User: The target is the flagellar protein FliT from Betaproteobacteria.

Target sequence: MNSFEIITIYEAILATTGQMLKAVQSADWENLIVLERECGRLTKILIINDESKMLSGELRQRKVEIIRQILADDAEIRTLTQPWMVQLQNILSNTVTNVGYFRHRTRQ

Starting minibinder: MSRLERLKRLARRVLRRYARGNSMFYHALPINIYKAIRRAEAEEARGEEASEEEEAYVRELEEEVERAMEAVERMEREARR

Folding the sequences together gives this model.
């Protein structure tokens, strides 16, 4: 994989994270799942090809800039998915679900 | 280890990464894990055994979490280079 192909993959990932952000903003969770799988496929191409040492100069700077934008999209998506994290945390807690369940069974 | 226990362990791992404030590519993973836990709880309440398909799905989720964490770590490392 050459340097321009590497940059193209990073650009595709950024385009995908931008679309993921739009999906989350419109509560389109089904589309988020599809886009996230595409993002994972693209990232796997980078991992398999071990391209970390292939870029220098301006292309390396471009890569770093793209990654920063990807991570910025990710952080914004993270904020918007917080309610799902709260639900997941609650289902693991013994405070609401498990304590209430045990208290109810114990009274019977 | 039961399917429900595996899923809860996976959920705790994802929540620990999320709490650190680091980026995570697979934002749908918490949604999928949550739904899988709810299904596993319902099956246990009915005394049902997990199907081979459900067991395979847990393994798929575990693999996706590993891939997601590797991808995030790679991106963070590459941003420093």
């Amino acid at each position: 994989m050459n340097s321009f192909e590497i940059i193209t993959i990073y650009e595709a990932i950024l385009a995908t994270t931008g679309q993921m952000l739009k999906a989350v903003q419109s509560a389109d969770w089904e589309n988020l799942i599809v886009l996230e799988r595409e993002c994972g496929r693209l990232t796997k191409i980078l991992i398999i090809n071990d391209e970390s040492k292939m870029l220098s100069g301006e292309l390396r700077q471009r890569k770093v800039e793209i990654i920063r934008q990807i991570l910025a999209d990710d952080a914004e998506i993270r904020t918007l998915t917080q309610p799902w994290m709260v639900q997941l945390q609650n289902i693991l807690s013994n405070t609401v679900t498990n304590v209430g369940y045990f208290r109810h069974r114990t009274r019977q | 280890m039961s399917r429900l226990e595996r899923l809860k362990r996976l959920a705790r791992r994802v929540l620990r990464r999320y709490a650190r404030g680091n980026s995570m590519f697979y934002h749908a993973l918490p949604i999928n894990i949550y739904k899988a836990i709810r299904r596993a709880e319902a099956e246990e309440a009915r005394g049902e055994e997990a199907s081979e398909e459900e067991e395979a799905y847990v393994r798929e989720l575990e693999e996706e979490v590993e891939r997601a964490m590797e991808a995030v770590e790679r991106m963070e490392r590459e941003a420093r280079r």

Advisor: All structures and outcomes here are predicted rather than measured, and real binding may differ.

User: What does Ala79→Lys do to the binder?

Advisor: It is predicted to be tolerated, ranking about level. On binder helix 3, alanine only grazes the target, while lysine lies against target Ile67 and Leu71. Other packing is lost, perhaps offsetting this. The starting design remains the baseline.

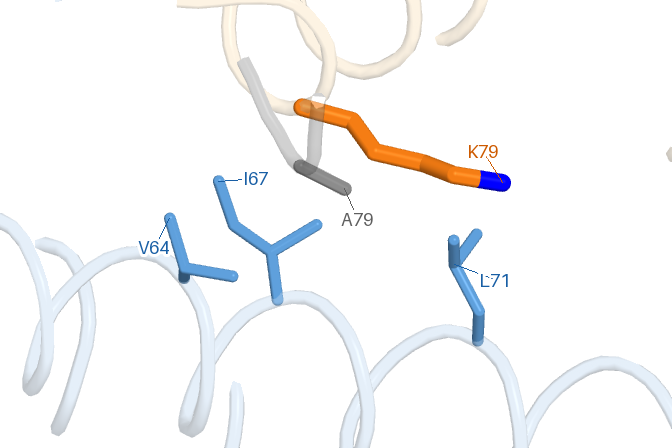
Ala79→Lys near target Val64, Ile67 and Leu71, with the old side chain gray, the new orange and target residues blue. Throughout, dashed lines are the polar contacts of just the one model drawn; some don't hold up in repeat predictions, and the text doesn't count them.

User: What about Ile37→Pro?

Advisor: It ranks far lower and is dropped. Isoleucine on binder helix 2 rests against target Ile91, but the mutant has no reliable docked arrangement. Proline lacks a backbone NH and probably disrupts the helix.

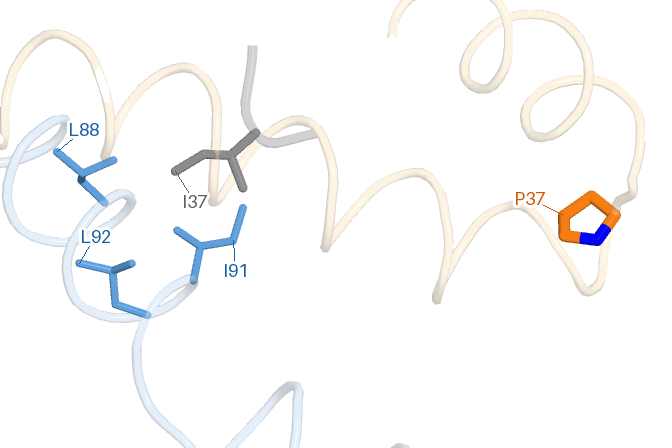
Ile37→Pro, overlaid on the earlier pose, near target Leu88, Ile91 and Leu92.

User: And Arg12→Phe/His27→Glu?

Advisor: Predicted binding is weaker, so the baseline stays. Binder position 12 only brushes target Leu92 either way. His27, at the start of binder helix 2, hydrogen-bonds to target Asp74, whereas glutamate puts negative charge near both Asp74 and Glu36. Repulsion is a plausible cause, though neither edit is isolated.

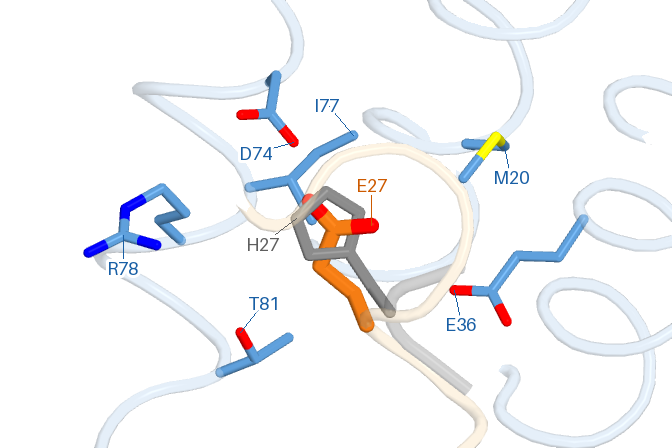
His27→Glu near target Glu36, Asp74, Ile77 and Thr81.

User: How does Ala28→Val fare?

Advisor: It is predicted to improve binding and becomes the baseline. Like alanine, valine touches target Leu32 and Ile33 and makes a backbone hydrogen bond to Glu36. It also packs against that glutamate, and binder helix 1 gains hydrophobic contacts, so the benefit may be partly indirect.

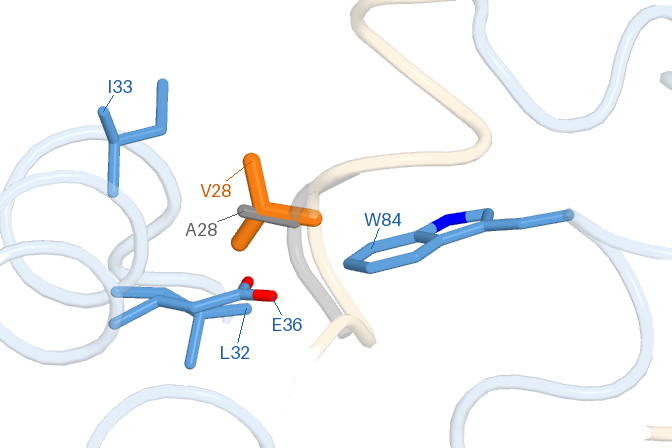
Ala28→Val near target Leu32, Ile33 and Glu36.

User: What happens with Tyr18→His/Arg38→Ser?

Advisor: The rank hardly moves, and neither edit is kept. On binder helix 1, histidine preserves tyrosine's contacts with target Arg78 and Met85, and its polar ring hydrogen-bonds to Arg78 and Gln82. On helix 2, the short serine gives up most of arginine's contact with target Ile91.

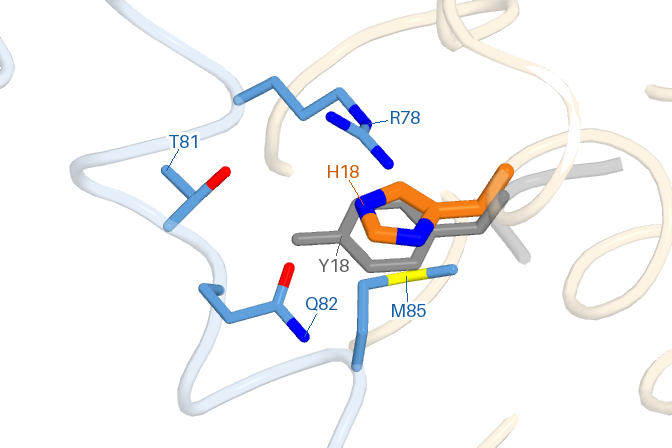
Tyr18→His near target Arg78, Gln82 and Met85.

User: And Lys8→Leu/Met24→Pro/Glu64→Phe?

Advisor: This mutant is predicted to be severely damaging, with no dependable pose, and is discarded. In the baseline, binder Lys8 touches target Leu92, and binder Glu64 has no stable partner. Binder Met24, in a loop, makes a backbone hydrogen bond to target Asp74 that proline may prevent, but any of the edits could contribute.

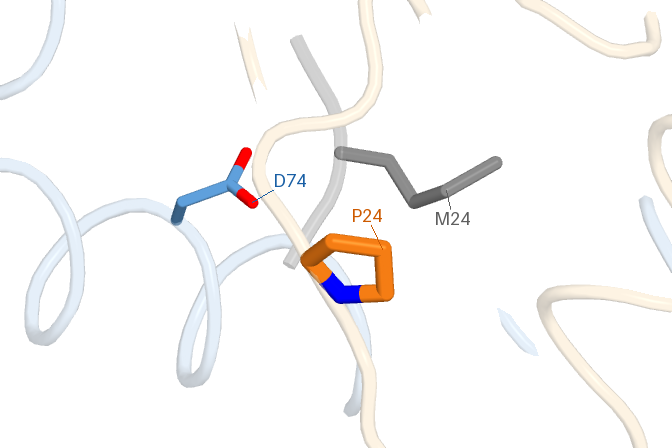
Met24→Pro, overlaid on the earlier pose, beside target Asp74.

User: What about Leu15→Tyr/Pro30→Ala?

Advisor: The pair is predicted to impair binding greatly and is set aside. Leu15 on binder helix 1 nestles among target Met85, Leu88, Gln89 and Leu92, and tyrosine loses both leucines. Binder position 30 touches target Met85 either way, so a poor fit of the larger ring is the likelier explanation.

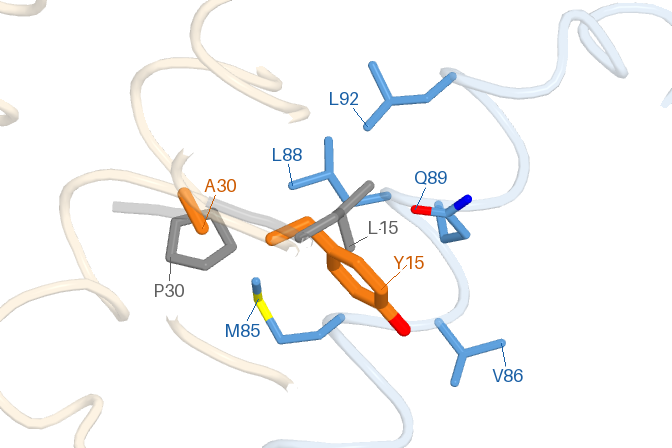
Leu15→Tyr/Pro30→Ala near target Met85, Leu88, Gln89 and Leu92.

User: How does Ile31→Ala/Glu41→Asp compare?

Advisor: Predicted binding is essentially unchanged, as is the baseline. On binder helix 2, alanine retains target Trp84 but loses Phe102, and aspartate loses a marginal contact with target Ile91. Neither lost contact appears essential.

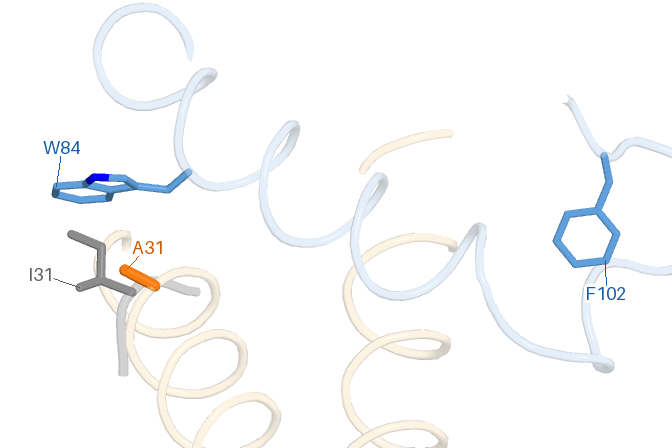
Ile31→Ala near target Trp84 and Phe102.

User: And His27→Thr?

Advisor: It is predicted to be tolerated, without a clear gain, and is not adopted. Threonine trades histidine's contacts with target Asp74, Ile77 and Arg78 for packing against Leu32 and another hydrogen bond to Glu36. Histidine's bond to Asp74 thus seems replaceable, supporting repulsion as glutamate's problem here.

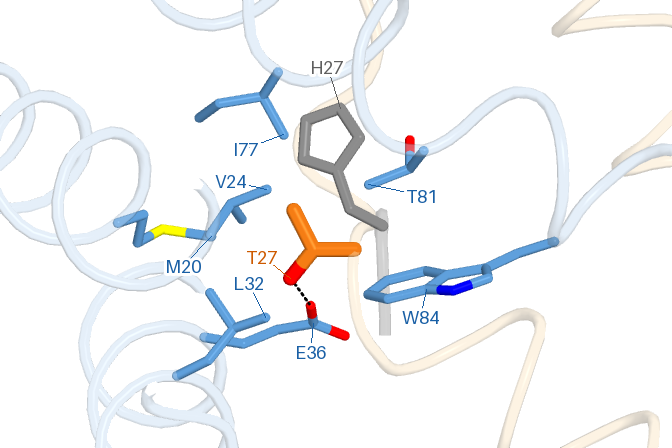
His27→Thr near target Leu32, Glu36 and Ile77.

User: What does Lys8→Met/Arg38→Leu do?

Advisor: It ranks lower and is not kept. Methionine retains target Leu92 and adds Val96, while leucine touches target Ile91 as arginine does. These local contacts do not explain the decline, though binder Phe25 separately loses its packing against target Thr17 and Ile70.

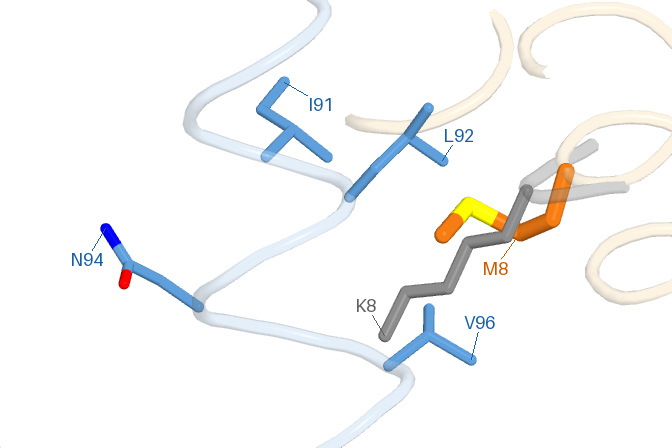
Lys8→Met near target Leu92 and Val96.

User: What about Phe25→Leu/Met75→Ser/Glu76→Leu?

Advisor: Predicted binding is much weaker, with no trustworthy pose, so the baseline stands. Phe25 in the binder loop contacts target Thr17, Cys39 and Ile70. On binder helix 3, Met75 meets target Tyr10 and Ile67, while Glu76 skims Leu71. Shrinking the phenylalanine and methionine may remove hydrophobic anchors, but their effects cannot be separated.

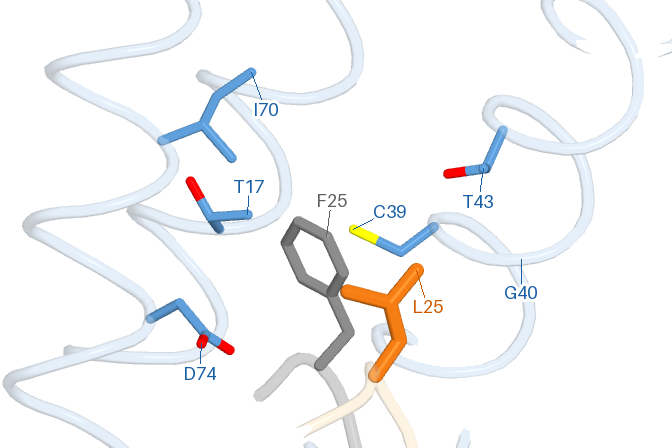
Phe25→Leu near target Thr17, Cys39 and Ile70.

User: And His27→Thr/Arg81→Gln?

Advisor: The combination is predicted to strengthen binding and becomes the baseline. Threonine again hydrogen-bonds to target Glu36, now packing against Leu32, Ile77 and Thr81. At the binder's C-terminus, glutamine hydrogen-bonds to target Arg60, which arginine only approaches. Since Thr27 alone is neutral, the gain probably involves Gln81, perhaps through removing a positive charge near another.

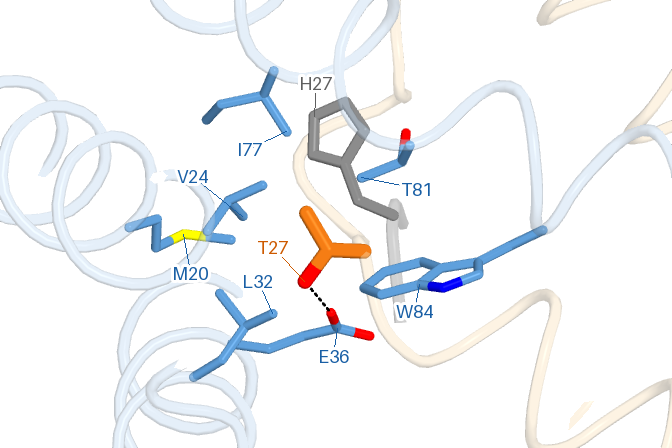
His27→Thr near target Leu32, Glu36, Ile77 and Thr81.

User: How does Glu78→Phe fare?

Advisor: It is predicted to be damaging and is dropped. Glutamate on binder helix 3 forms a salt bridge with target Lys63, despite lying near the negative Glu51. Phenylalanine instead contacts target Tyr10, Leu46, Ile47 and Glu51, and the pose shifts. The new packing apparently fails to compensate for the lost charge pair.

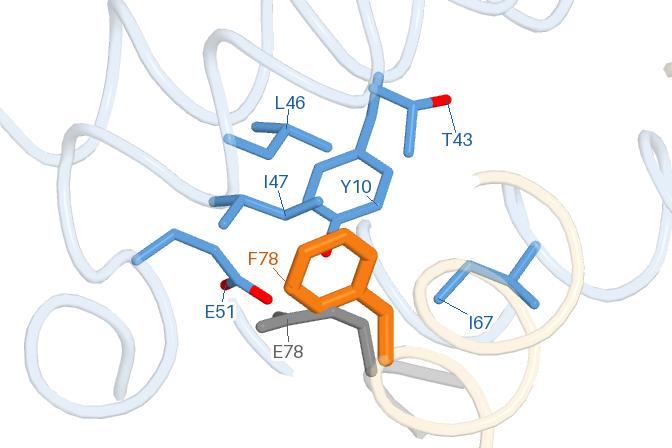
Glu78→Phe near target Tyr10, Leu46, Ile47 and Glu51, with the old binder overlaid on the new pose.

User: What happens with Tyr34→Leu/Ala71→Asn/Arg74→Phe?

Advisor: This mutant ranks higher and becomes the baseline. On binder helix 2, leucine keeps tyrosine's contacts with target Gln87, Leu88 and Ile91. On helix 3, asparagine touches target Thr43 as alanine does, while phenylalanine settles against Leu46 and Ile47, which arginine only brushes. A nonpolar ring plausibly suits that patch, but the pose also shifts and no edit is isolated.

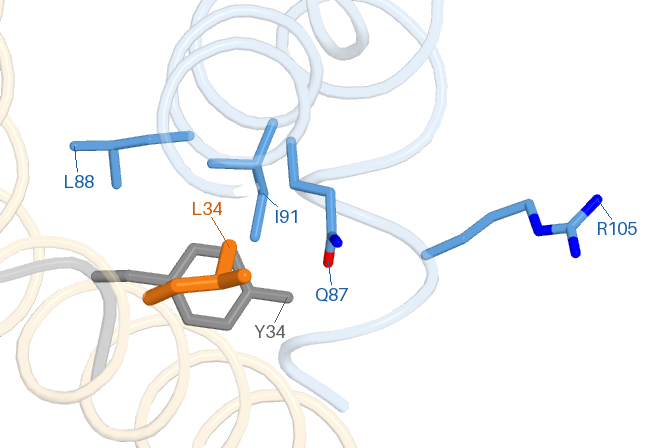
Tyr34→Leu near target Gln87, Leu88 and Ile91.

User: And Val28→Gly/Pro30→Ala?

Advisor: The pair is predicted to be advantageous and is carried forward. Glycine loses valine's packing against target Leu32 and Ile33 but keeps the backbone bond to Glu36, and binder Leu29 gains such a bond too. Ala30 still touches target Met85. The start of binder helix 2 may now present its backbone better to the glutamate. Since valine outranks alanine at position 28, smaller is not simply better there.

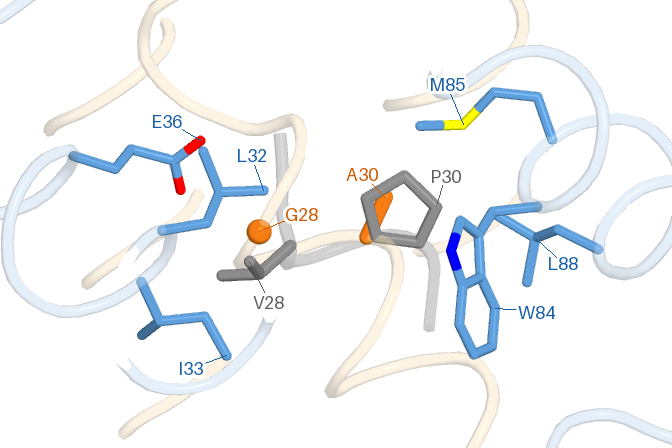
Val28→Gly/Pro30→Ala near target Leu32, Ile33, Glu36 and Met85.

User: What about Phe25→Gln/Lys35→Gln?

Advisor: It is predicted to weaken binding sharply, so the baseline holds. Binder Phe25 now lies across target Cys39, Gly40 and Thr43. Glutamine keeps Cys39 and hydrogen-bonds to Thr43, but covers less of this surface. Binder position 35 makes no lasting contact either way, so losing the ring is the likelier cause.

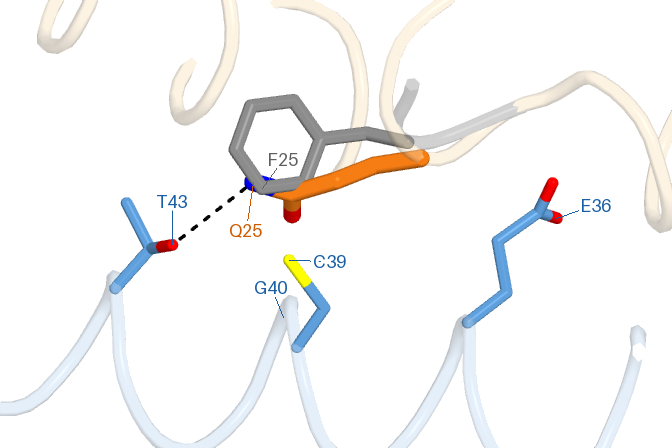
Phe25→Gln near target Cys39, Gly40 and Thr43.

User: Which design is best overall, and what does this target want?

Advisor: The best carries His27→Thr/Ala28→Gly/Pro30→Ala/Tyr34→Leu/Ala71→Asn/Arg74→Phe/Arg81→Gln. It ranks far higher than the start, with a confidently predicted interface.

Final sequence: MSRLERLKRLARRVLRRYARGNSMFYTGLAINILKAIRRAEAEEARGEEASEEEEAYVRELEEEVERAMENVEFMEREARQ

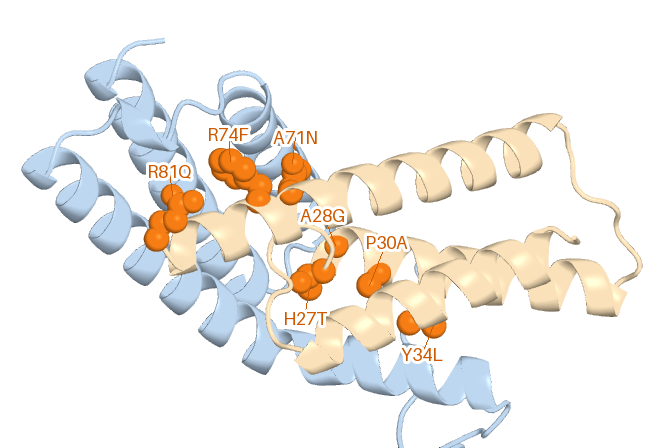
The final complex, with the target pale blue, the binder pale orange and changed side chains as orange spheres.

The predictions favor a binder whose backbone at positions 26 to 29 hydrogen-bonds to target Glu36, with a neutral polar residue such as threonine at 27, and Gly28 paired with Ala30. In the preceding loop, the backbone of binder Met24 engages target Asp74, and position 25 appears to need an aromatic ring.

The target's hydrophobic stretch from Trp84 to Leu92 suits aliphatic side chains such as binder Leu15, Leu34 and Ile37. Along binder helix 3, the favored design sets Phe74 against target Leu46 and Ile47, Met75 against Ile67, and Glu78 opposite Lys63, and it ends in a neutral Gln81.

The predictions argue against proline at binder position 37 and phenylalanine in place of Glu78. Less certainly, because these edits come in combination, they disfavor proline at 24, negative charge at 27, a bulky ring at 15 and replacing Phe25.